User: A phenylalanine on a strand, with a histidine and acidic side chains nearby, marks the binding site on this cupin from Actinomycetes.
The target sequence is: MTAAPIDLFSSFIHLDRSGQVSAGQPVFDSERDGWQVMTFHVETDADVHGDHWEIHTEADELVSCLTGGIRLHFRPEQPGEQTEGEAEGEAGGRTEEQVEEQVEEEIKLAAGTAVIVPRGRWHRITLDGPSDIMSVTLPRGSRLKKRTEV
The starting nanobody is: QVQLVETGGGLVQPGGSLRLSCTASGFTLNNFTMNWVRQAPGKGLEWLSLIYRRSDYTSYADSVKGRFTISRDNAKNTLYLQMNSLQPDDTAVYFCARAALFFRIGDVDDLFRWGQGTQVTVSS

Structure prediction before any mutation:
């Protein structure tokens, strides 16, 4: 009985609810039930959908930088989801910050580091250079959405 | 710097064959899932086939399954589409395209790095 090495860049690893672990065809399917461990070699922002937001709705995602360097960006939260101070009305009451927060939140990942992406948060990746990325993702319910501006 | 150049198109009679080539420069073709798509006159983009990165896994649209074969030669950094039994409905500009990180098979919106394309005309 002999385990054999798996080329992580040519196979996705599937983790099912029974505890079975297998290597499968390298196909992402947002209707798939069960977790996938996916390893990617990427060289440009376009390789990581730099002009799209992505979201995973059923589980948190682990994104790891194995080599190179990447940045994870979170889309600013929508008004009304987070701006309870804004729901206070307009007449006075604001203490300070009229500081407008229009930039994406950014987390830099050096080789050997990872981040947990909360479910329900739109995010995207950019590269500091050619990189290898490993994600642990539950594909069901995941979506891509083109960035409309910038 | 990163480029895809399609060649091999031309005029062919119905029932004929052509082999398209797509040569990549500025990146290693085997590290990416590669696709063929086409656009017929006055129509939208139609996905045809893919070959997965670092793998012999391939997939085809029903419209070309059995007639077209995608392949890759890593030594030449070149993707191929062998097209047999061509019919007038196959007349189109053919493009190769590199898939992004999360792609759905057959979804042209997930593809990028399109070349200029090569014209295939099937006509008597």
């Amino acid at each position: 009985m002999t385990a054999a090495p798996i080329d992580l860049f040519s196979s996705f690893i599937h983790l099912d609810r029974s505890g079975q672990v297998s290597a499968g065809q390298p196909v992402f399917d947002s209707e798939r039930d069960g977790w996938q461990v996916m390893t990617f070699h990427v060289e440009t922002d376009a390789d990581v959908h730099g002009d799209h937001w992505e979201i995973h709705t059923e589980a948190d995602e682990l994104v790891s930088c194995l080599t190179g360097g990447i940045r994870l960006h979170f889309r600013p939260e929508q008004p009304g989801e987070q701006t309870e101070g804004e729901a206070e009305g307009e007449a006075g009451g604001r203490t300070e910050e009229q500081v407008e927060e229009q930039v994406e939140e950014e987390i830099k990942l050096a080789a050997g580091t990872a981040v947990i992406v909360p479910r329900g948060r739109w995010h995207r990746i950019t590269l500091d250079g050619p990189s290898d990325i490993m994600s642990v993702t539950l594909p069901r319910g995941s979506r891509l959405k083109k960035r409309t501006e910038v | 710097q990163v480029q895809l150049v399609e060649t091999g198109g031309g005029l062919v009679q119905p029932g004929g064959s052509l082999r398209l080539s797509c040569t990549a420069s500025g990146f290693t073709l085997n590290n990416f899932t590669m696709n063929w798509v086409r656009q017929a006159p006055g129509k939208g983009l139609e996905w045809l086939s893919l070959i997965y990165r670092r793998s012999d896994y391939t997939s085809y649209a029903d419209s070309v399954k059995g007639r077209f074969t995608i392949s890759r030669d890593n030594a030449k950094n070149t993707l191929y589409l062998q097209m047999n039994s061509l019919q007038p409905d196959d007349t189109a500009v053919y493009f190769c395209a590199r898939a992004a990180l999360f792609f759905r098979i057959g979804d042209v919106d997930d593809l990028f790095r399109w070349g200029q394309g090569t014209q295939v005309t099937v006509s008597s």
How do they meet?

Advisor: All structures and binding effects here are computed, so however plausible, they are not measurements. Numbering is sequential along each chain, with no antibody scheme. That phenylalanine, target Phe40, meets Arg53 of the binder's CDR2 loop and Leu101 of CDR3, while CDR1 rests on target His41 and Asp47.

User: What does phenylalanine 32 to leucine do in CDR1?

Advisor: It is predicted to be tolerated, and the start remains the working design. Leucine lies against target Asp47 as the ring did, suggesting that this contact needs no aromatic group.

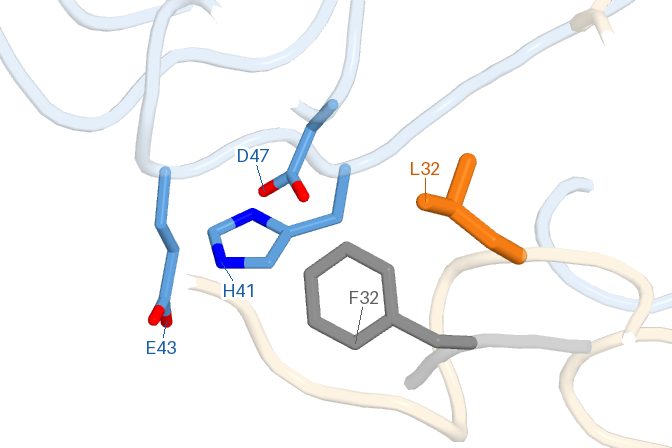
Phenylalanine 32 to leucine, with the old side chain gray, the new one orange, and target His41, Glu43 and Asp47 blue. In every panel, a dashed line is a polar contact in that particular model; a bond that most other predictions lack is treated as absent in the text.

User: What about arginine 54 to lysine with arginine 113 to lysine?

Advisor: Computed binding holds level, so neither is kept. In CDR2, Lys54 preserves the positive charge and the contacts with target Phe9 and Ser10. In CDR3, Lys113 gives up only a glancing touch on target Ala46.

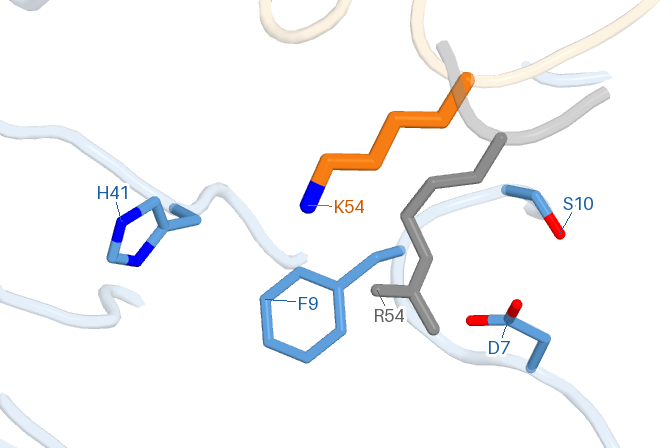
Arginine 54 to lysine, with target Asp7, Phe9, Ser10 and His41.

User: And tyrosine 57 to asparagine with arginine 104 to leucine?

Advisor: The pair is predicted to be tolerated, but is not adopted. The shorter Asn57 in CDR2 loses the ring's contacts with target Gln25 and Val27. In CDR3, Leu104 grazes target Val27, Phe28 and Ser30, where arginine grazed only Ser30. The nanobody also sits differently, which makes either mutation hard to judge.

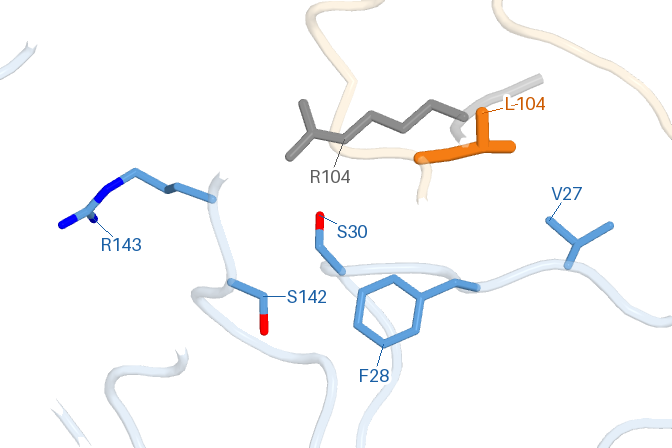
Arginine 104 to leucine, with target Val27, Phe28 and Ser30.

User: Suppose phenylalanine 32 to leucine comes with arginine 104 to serine?

Advisor: Computed binding goes down, and the working design stands. The original residues touch target Asp47 and, faintly, Ser30. This design cannot be placed reliably, so contacts offer no explanation, though Leu32 being tolerated alone points to the serine or the combination.

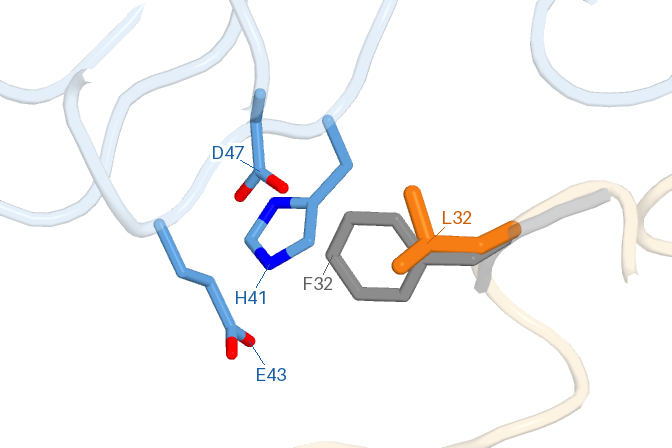
Phenylalanine 32 to leucine, overlaid on the earlier pose, with target His41, Glu43 and Asp47.

User: How does tyrosine 52 to phenylalanine fare in CDR2?

Advisor: Computed binding goes up, making this the working design. Removing the hydroxyl costs a hydrogen bond to the backbone of target Pro26, but the ring now covers Gln25 and Val27 as well as the proline. Binder Arg53 also reaches Pro26. Broader packing on this target loop seems to outweigh the lost bond.

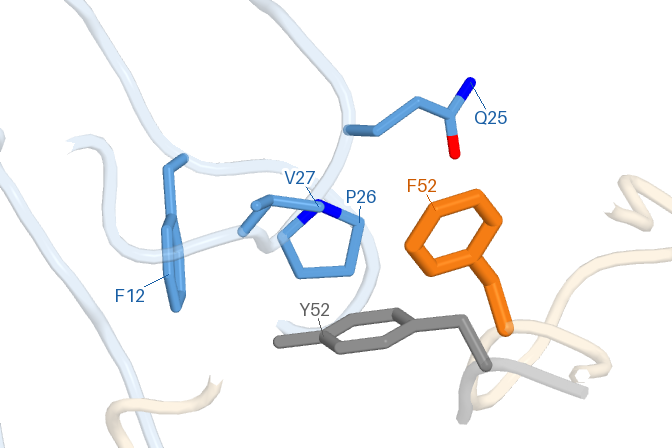
Tyrosine 52 to phenylalanine, with target Phe12, Gln25, Pro26 and Val27.

User: What does arginine 104 to serine do alone on that background?

Advisor: Computed binding hardly moves, and Arg104 stays. Here the arginine hydrogen-bonds to target Ser30, whereas serine bonds to the backbone of target Phe28, apparently an even trade.

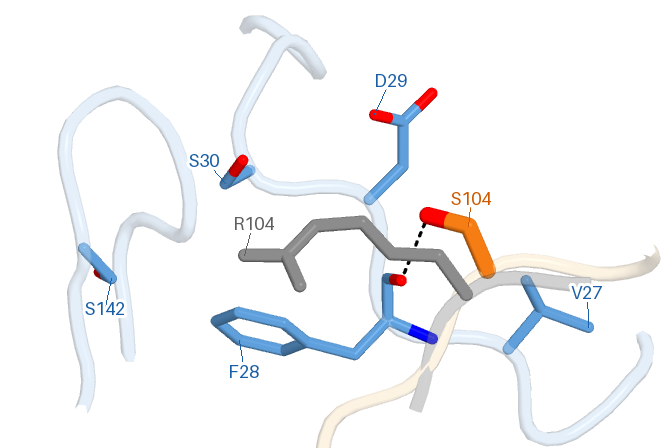
Arginine 104 to serine, with target Phe28, Asp29 and Ser30.

User: And phenylalanine 102 to glycine in CDR3?

Advisor: This is predicted to be tolerated, though not carried forward. The ring contacts target Phe28, Met38, Phe40, His49 and Glu54, while glycine only brushes the two phenylalanines. Binder Phe32 and Arg53 change partners too, but the contacts do not explain why losing so much packing costs so little.

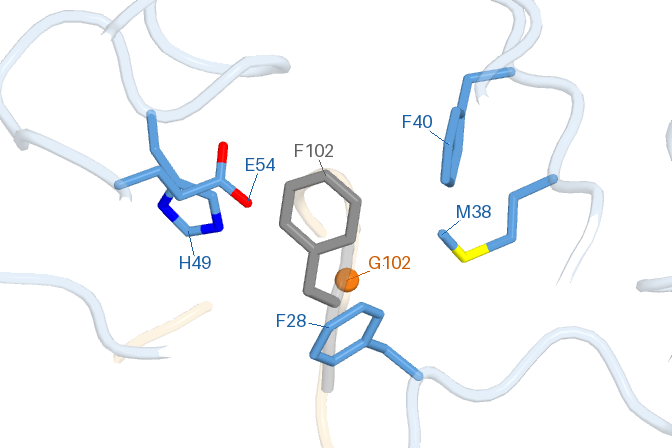
Phenylalanine 102 to glycine, with target Phe28, Met38, Phe40, His49 and Glu54.

User: What about phenylalanine 52 to tyrosine with phenylalanine 112 to aspartate?

Advisor: Together they are predicted to be damaging, and both are dropped. Phe52 covers target Gln25 through Val27, and Phe112 in CDR3 lies against target His49, His52 and Leu144. No dependable pose emerges for the new design. Since the start docks with Tyr52, the likelier cause of that is a charge replacing the nonpolar ring at 112.

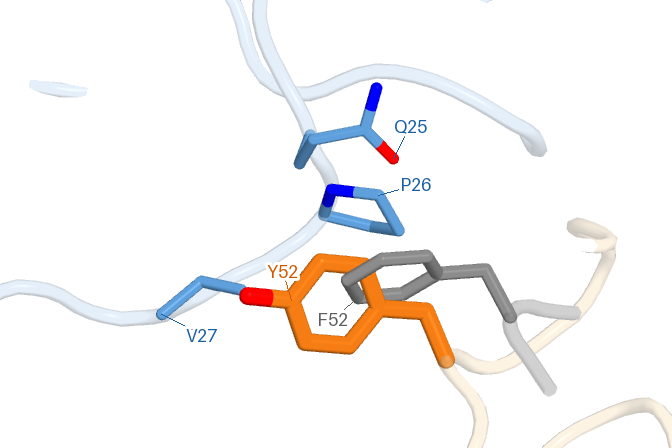
Phenylalanine 52 to tyrosine, with target Gln25, Pro26 and Val27.

User: What happens with alanine 100 to leucine in CDR3?

Advisor: Computed binding goes down, so alanine stays. Its methyl group sits against target His49, and a branched side chain may not fit there. That remains an inference, because the leucine design's placement is uncertain.

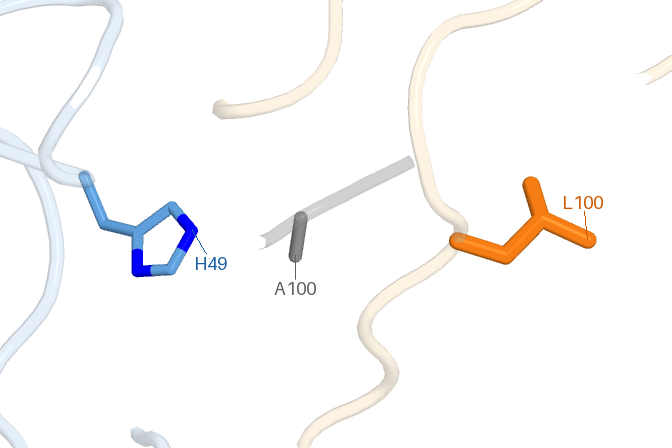
Alanine 100 to leucine, overlaid on the earlier pose, with target His49.

User: And next door, leucine 101 to arginine?

Advisor: The mutation is predicted to be tolerated, leaving the working design as it is. Arginine retains leucine's contact with target Phe40 and its backbone hydrogen bond to His49. It exchanges packing against target Val48 and His49 for a salt bridge with Glu54, and these changes may cancel.

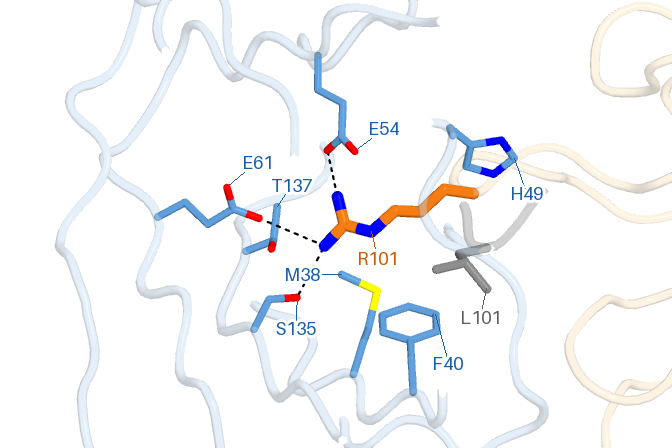
Leucine 101 to arginine, with target Phe40, His49 and Glu54.

User: What if leucine 101 to arginine comes with phenylalanine 102 to glutamate?

Advisor: That pair is predicted to be advantageous, and both enter the working design. Arg101 touches target Phe40 and Val48, bridges to Glu54, and forms a backbone-to-backbone hydrogen bond with Asp47. Glu102 keeps only Phe40 of the ring's packing partners and sits near target Glu54 and Glu61, where like charges would normally repel. Since arginine alone is neutral, glutamate makes the difference in this pairing, perhaps with Arg101 offsetting its charge.

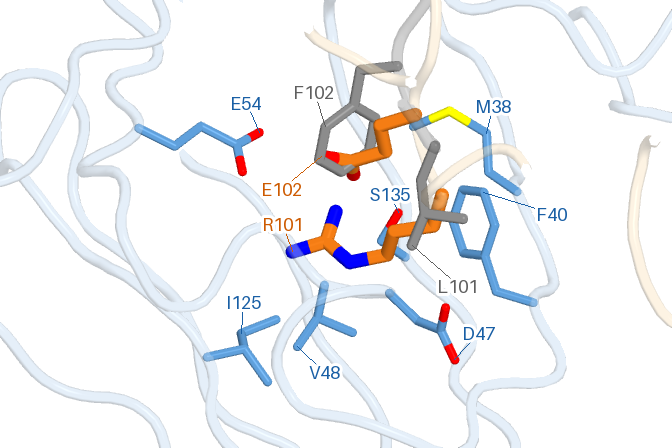
Leucine 101 to arginine and phenylalanine 102 to glutamate, with target Phe40, Asp47, Val48 and Glu54.

User: How about arginine 54 to aspartate with arginine 98 to alanine?

Advisor: Computed binding goes down sharply, so both arginines stay. Arg54 pairs with target Asp7 and leans on Phe9, while Arg98 in CDR3 pairs with target Asp47 and hydrogen-bonds to Thr44. The new design has no trustworthy pose, but removing both salt bridges and putting an acid near Asp7 could account for the fall.

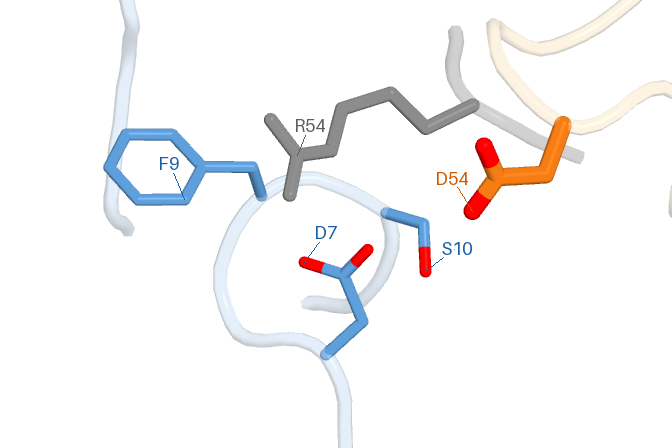
Arginine 54 to aspartate, overlaid on the earlier pose, with target Asp7, Phe9 and Ser10.

User: And phenylalanine 52 to threonine with arginine 98 to asparagine?

Advisor: This design is predicted to be severely damaging and is set aside. Its position on the target is unresolved. Threonine probably cannot cover target Gln25 through Val27 as the ring does, and neutral asparagine cannot form a salt bridge with Asp47. Either loss could be responsible.

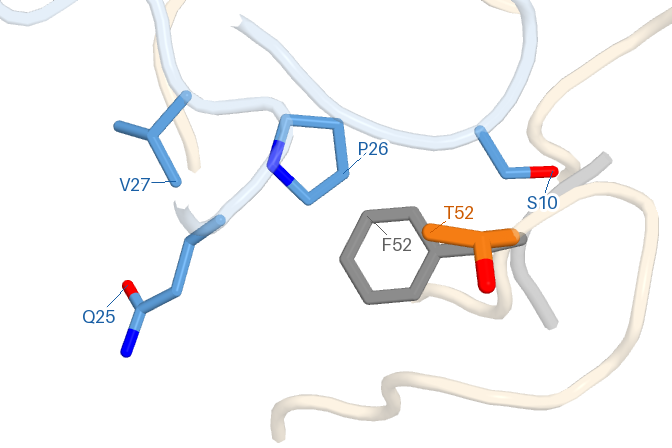
Phenylalanine 52 to threonine, with target Ser10, Gln25, Pro26 and Val27.

User: What do glycine 26 to tyrosine and arginine 53 to glutamine do?

Advisor: Computed binding goes up by a large margin, and the working design takes both. Gln53 preserves arginine's hydrogen bonds to the backbone of target Phe9 and Thr39, but packs against Phe40 instead of Phe9. Binder Phe52 gains target Ser10 and Phe12, and Arg54 trades its Asp7 salt bridge for a backbone hydrogen bond to Ser10. Binder Phe52 and Ile105 both leave target Val27.

In CDR1, Gly26 skims target Glu43, while Tyr26 has no lasting contact. A better-seated CDR2 may explain the gain, but neither mutation is tested alone.

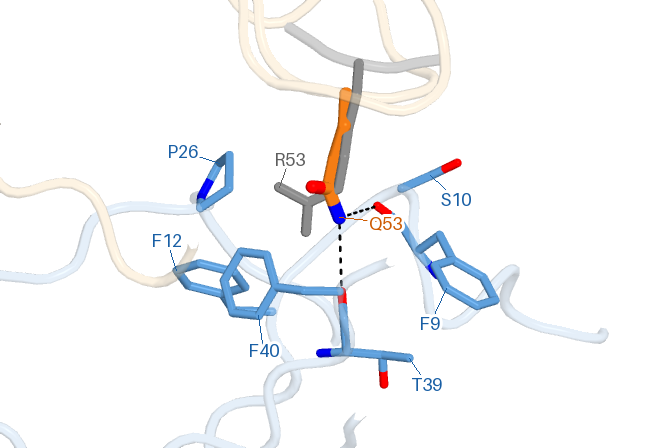
Arginine 53 to glutamine, with target Phe9, Ser10, Phe12, Thr39 and Phe40.

User: What about asparagine 31 to histidine with arginine 98 to histidine?

Advisor: They are predicted to be highly damaging, and neither is kept. His31 in CDR1 still meets target His41, but His98, shorter than arginine and mostly uncharged, scarcely reaches Asp47. The pose shifts, and binder Phe32 leaves target His41 and Glu43 for Asp47. The lost salt bridge is a plausible cause, though His31 may contribute.

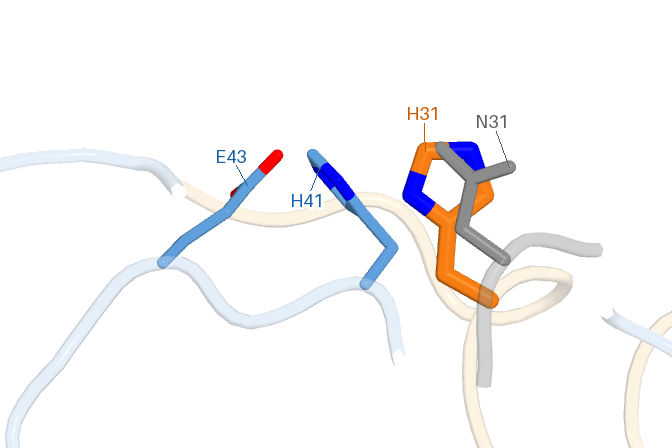
Asparagine 31 to histidine, with target His41 and Glu43.

User: And asparagine 31 to tyrosine with aspartate 110 to asparagine?

Advisor: Computed binding goes down steeply, so the working design is unchanged. Tyr31 keeps the contact with target His41, while Asn110 in CDR3 touches target His49 without aspartate's hydrogen bond. Binder Gln53 also loses target Phe40, Arg101 loses Val42, and Arg54 loses its bond to Ser10. An amide may be a poorer partner for His49 than a carboxylate, but the larger ring at 31 could also matter.

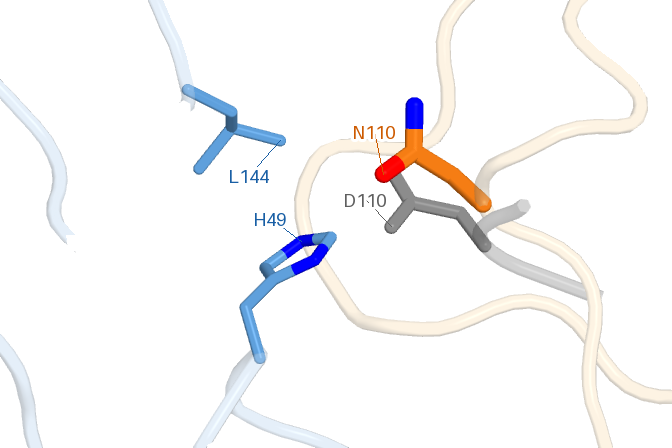
Aspartate 110 to asparagine, with target His49 and Leu144.

User: Which design is best overall?

Advisor: The one carrying Tyr26, Phe52, Gln53, Arg101 and Glu102, whose computed binding is far above the start's and whose interface is modelled with confidence.
Its sequence is: QVQLVETGGGLVQPGGSLRLSCTASYFTLNNFTMNWVRQAPGKGLEWLSLIFQRSDYTSYADSVKGRFTISRDNAKNTLYLQMNSLQPDDTAVYFCARAAREFRIGDVDDLFRWGQGTQVTVSS

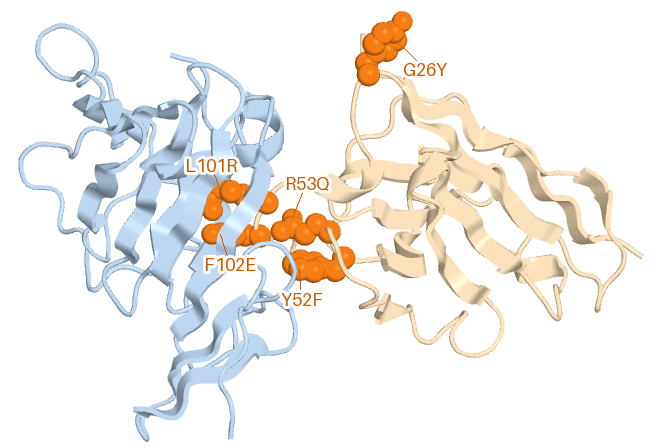
The whole final complex, with the target pale blue, the binder pale orange and side chains that differ from the start as orange spheres.

User: What does this target want from a binder?

Advisor: In CDR2, the predictions favor a nonpolar ring at 52 against target Pro26 and Phe12. Beside it they favor a side chain at 53 that hydrogen-bonds to the target backbone at Phe9 and Thr39, with glutamine doing best when accompanied by Tyr26.

In CDR3, they favor arginine at 98 for target Asp47, and a small residue at 100 and aspartate at 110 for target His49. Arg101 and Glu102 are favored together over target Phe40, the arginine bridging to Glu54 and the glutamate hydrogen-bonding to Ser135. Binder positions 32 and 104 each accept some variation.

The changes to avoid are bulk at 100, loss of Arg98 or Asp110, rings at 31, threonine at 52, and acids at 54 or 112. Only the first of these warnings rests on a single mutation, so the others are less certain.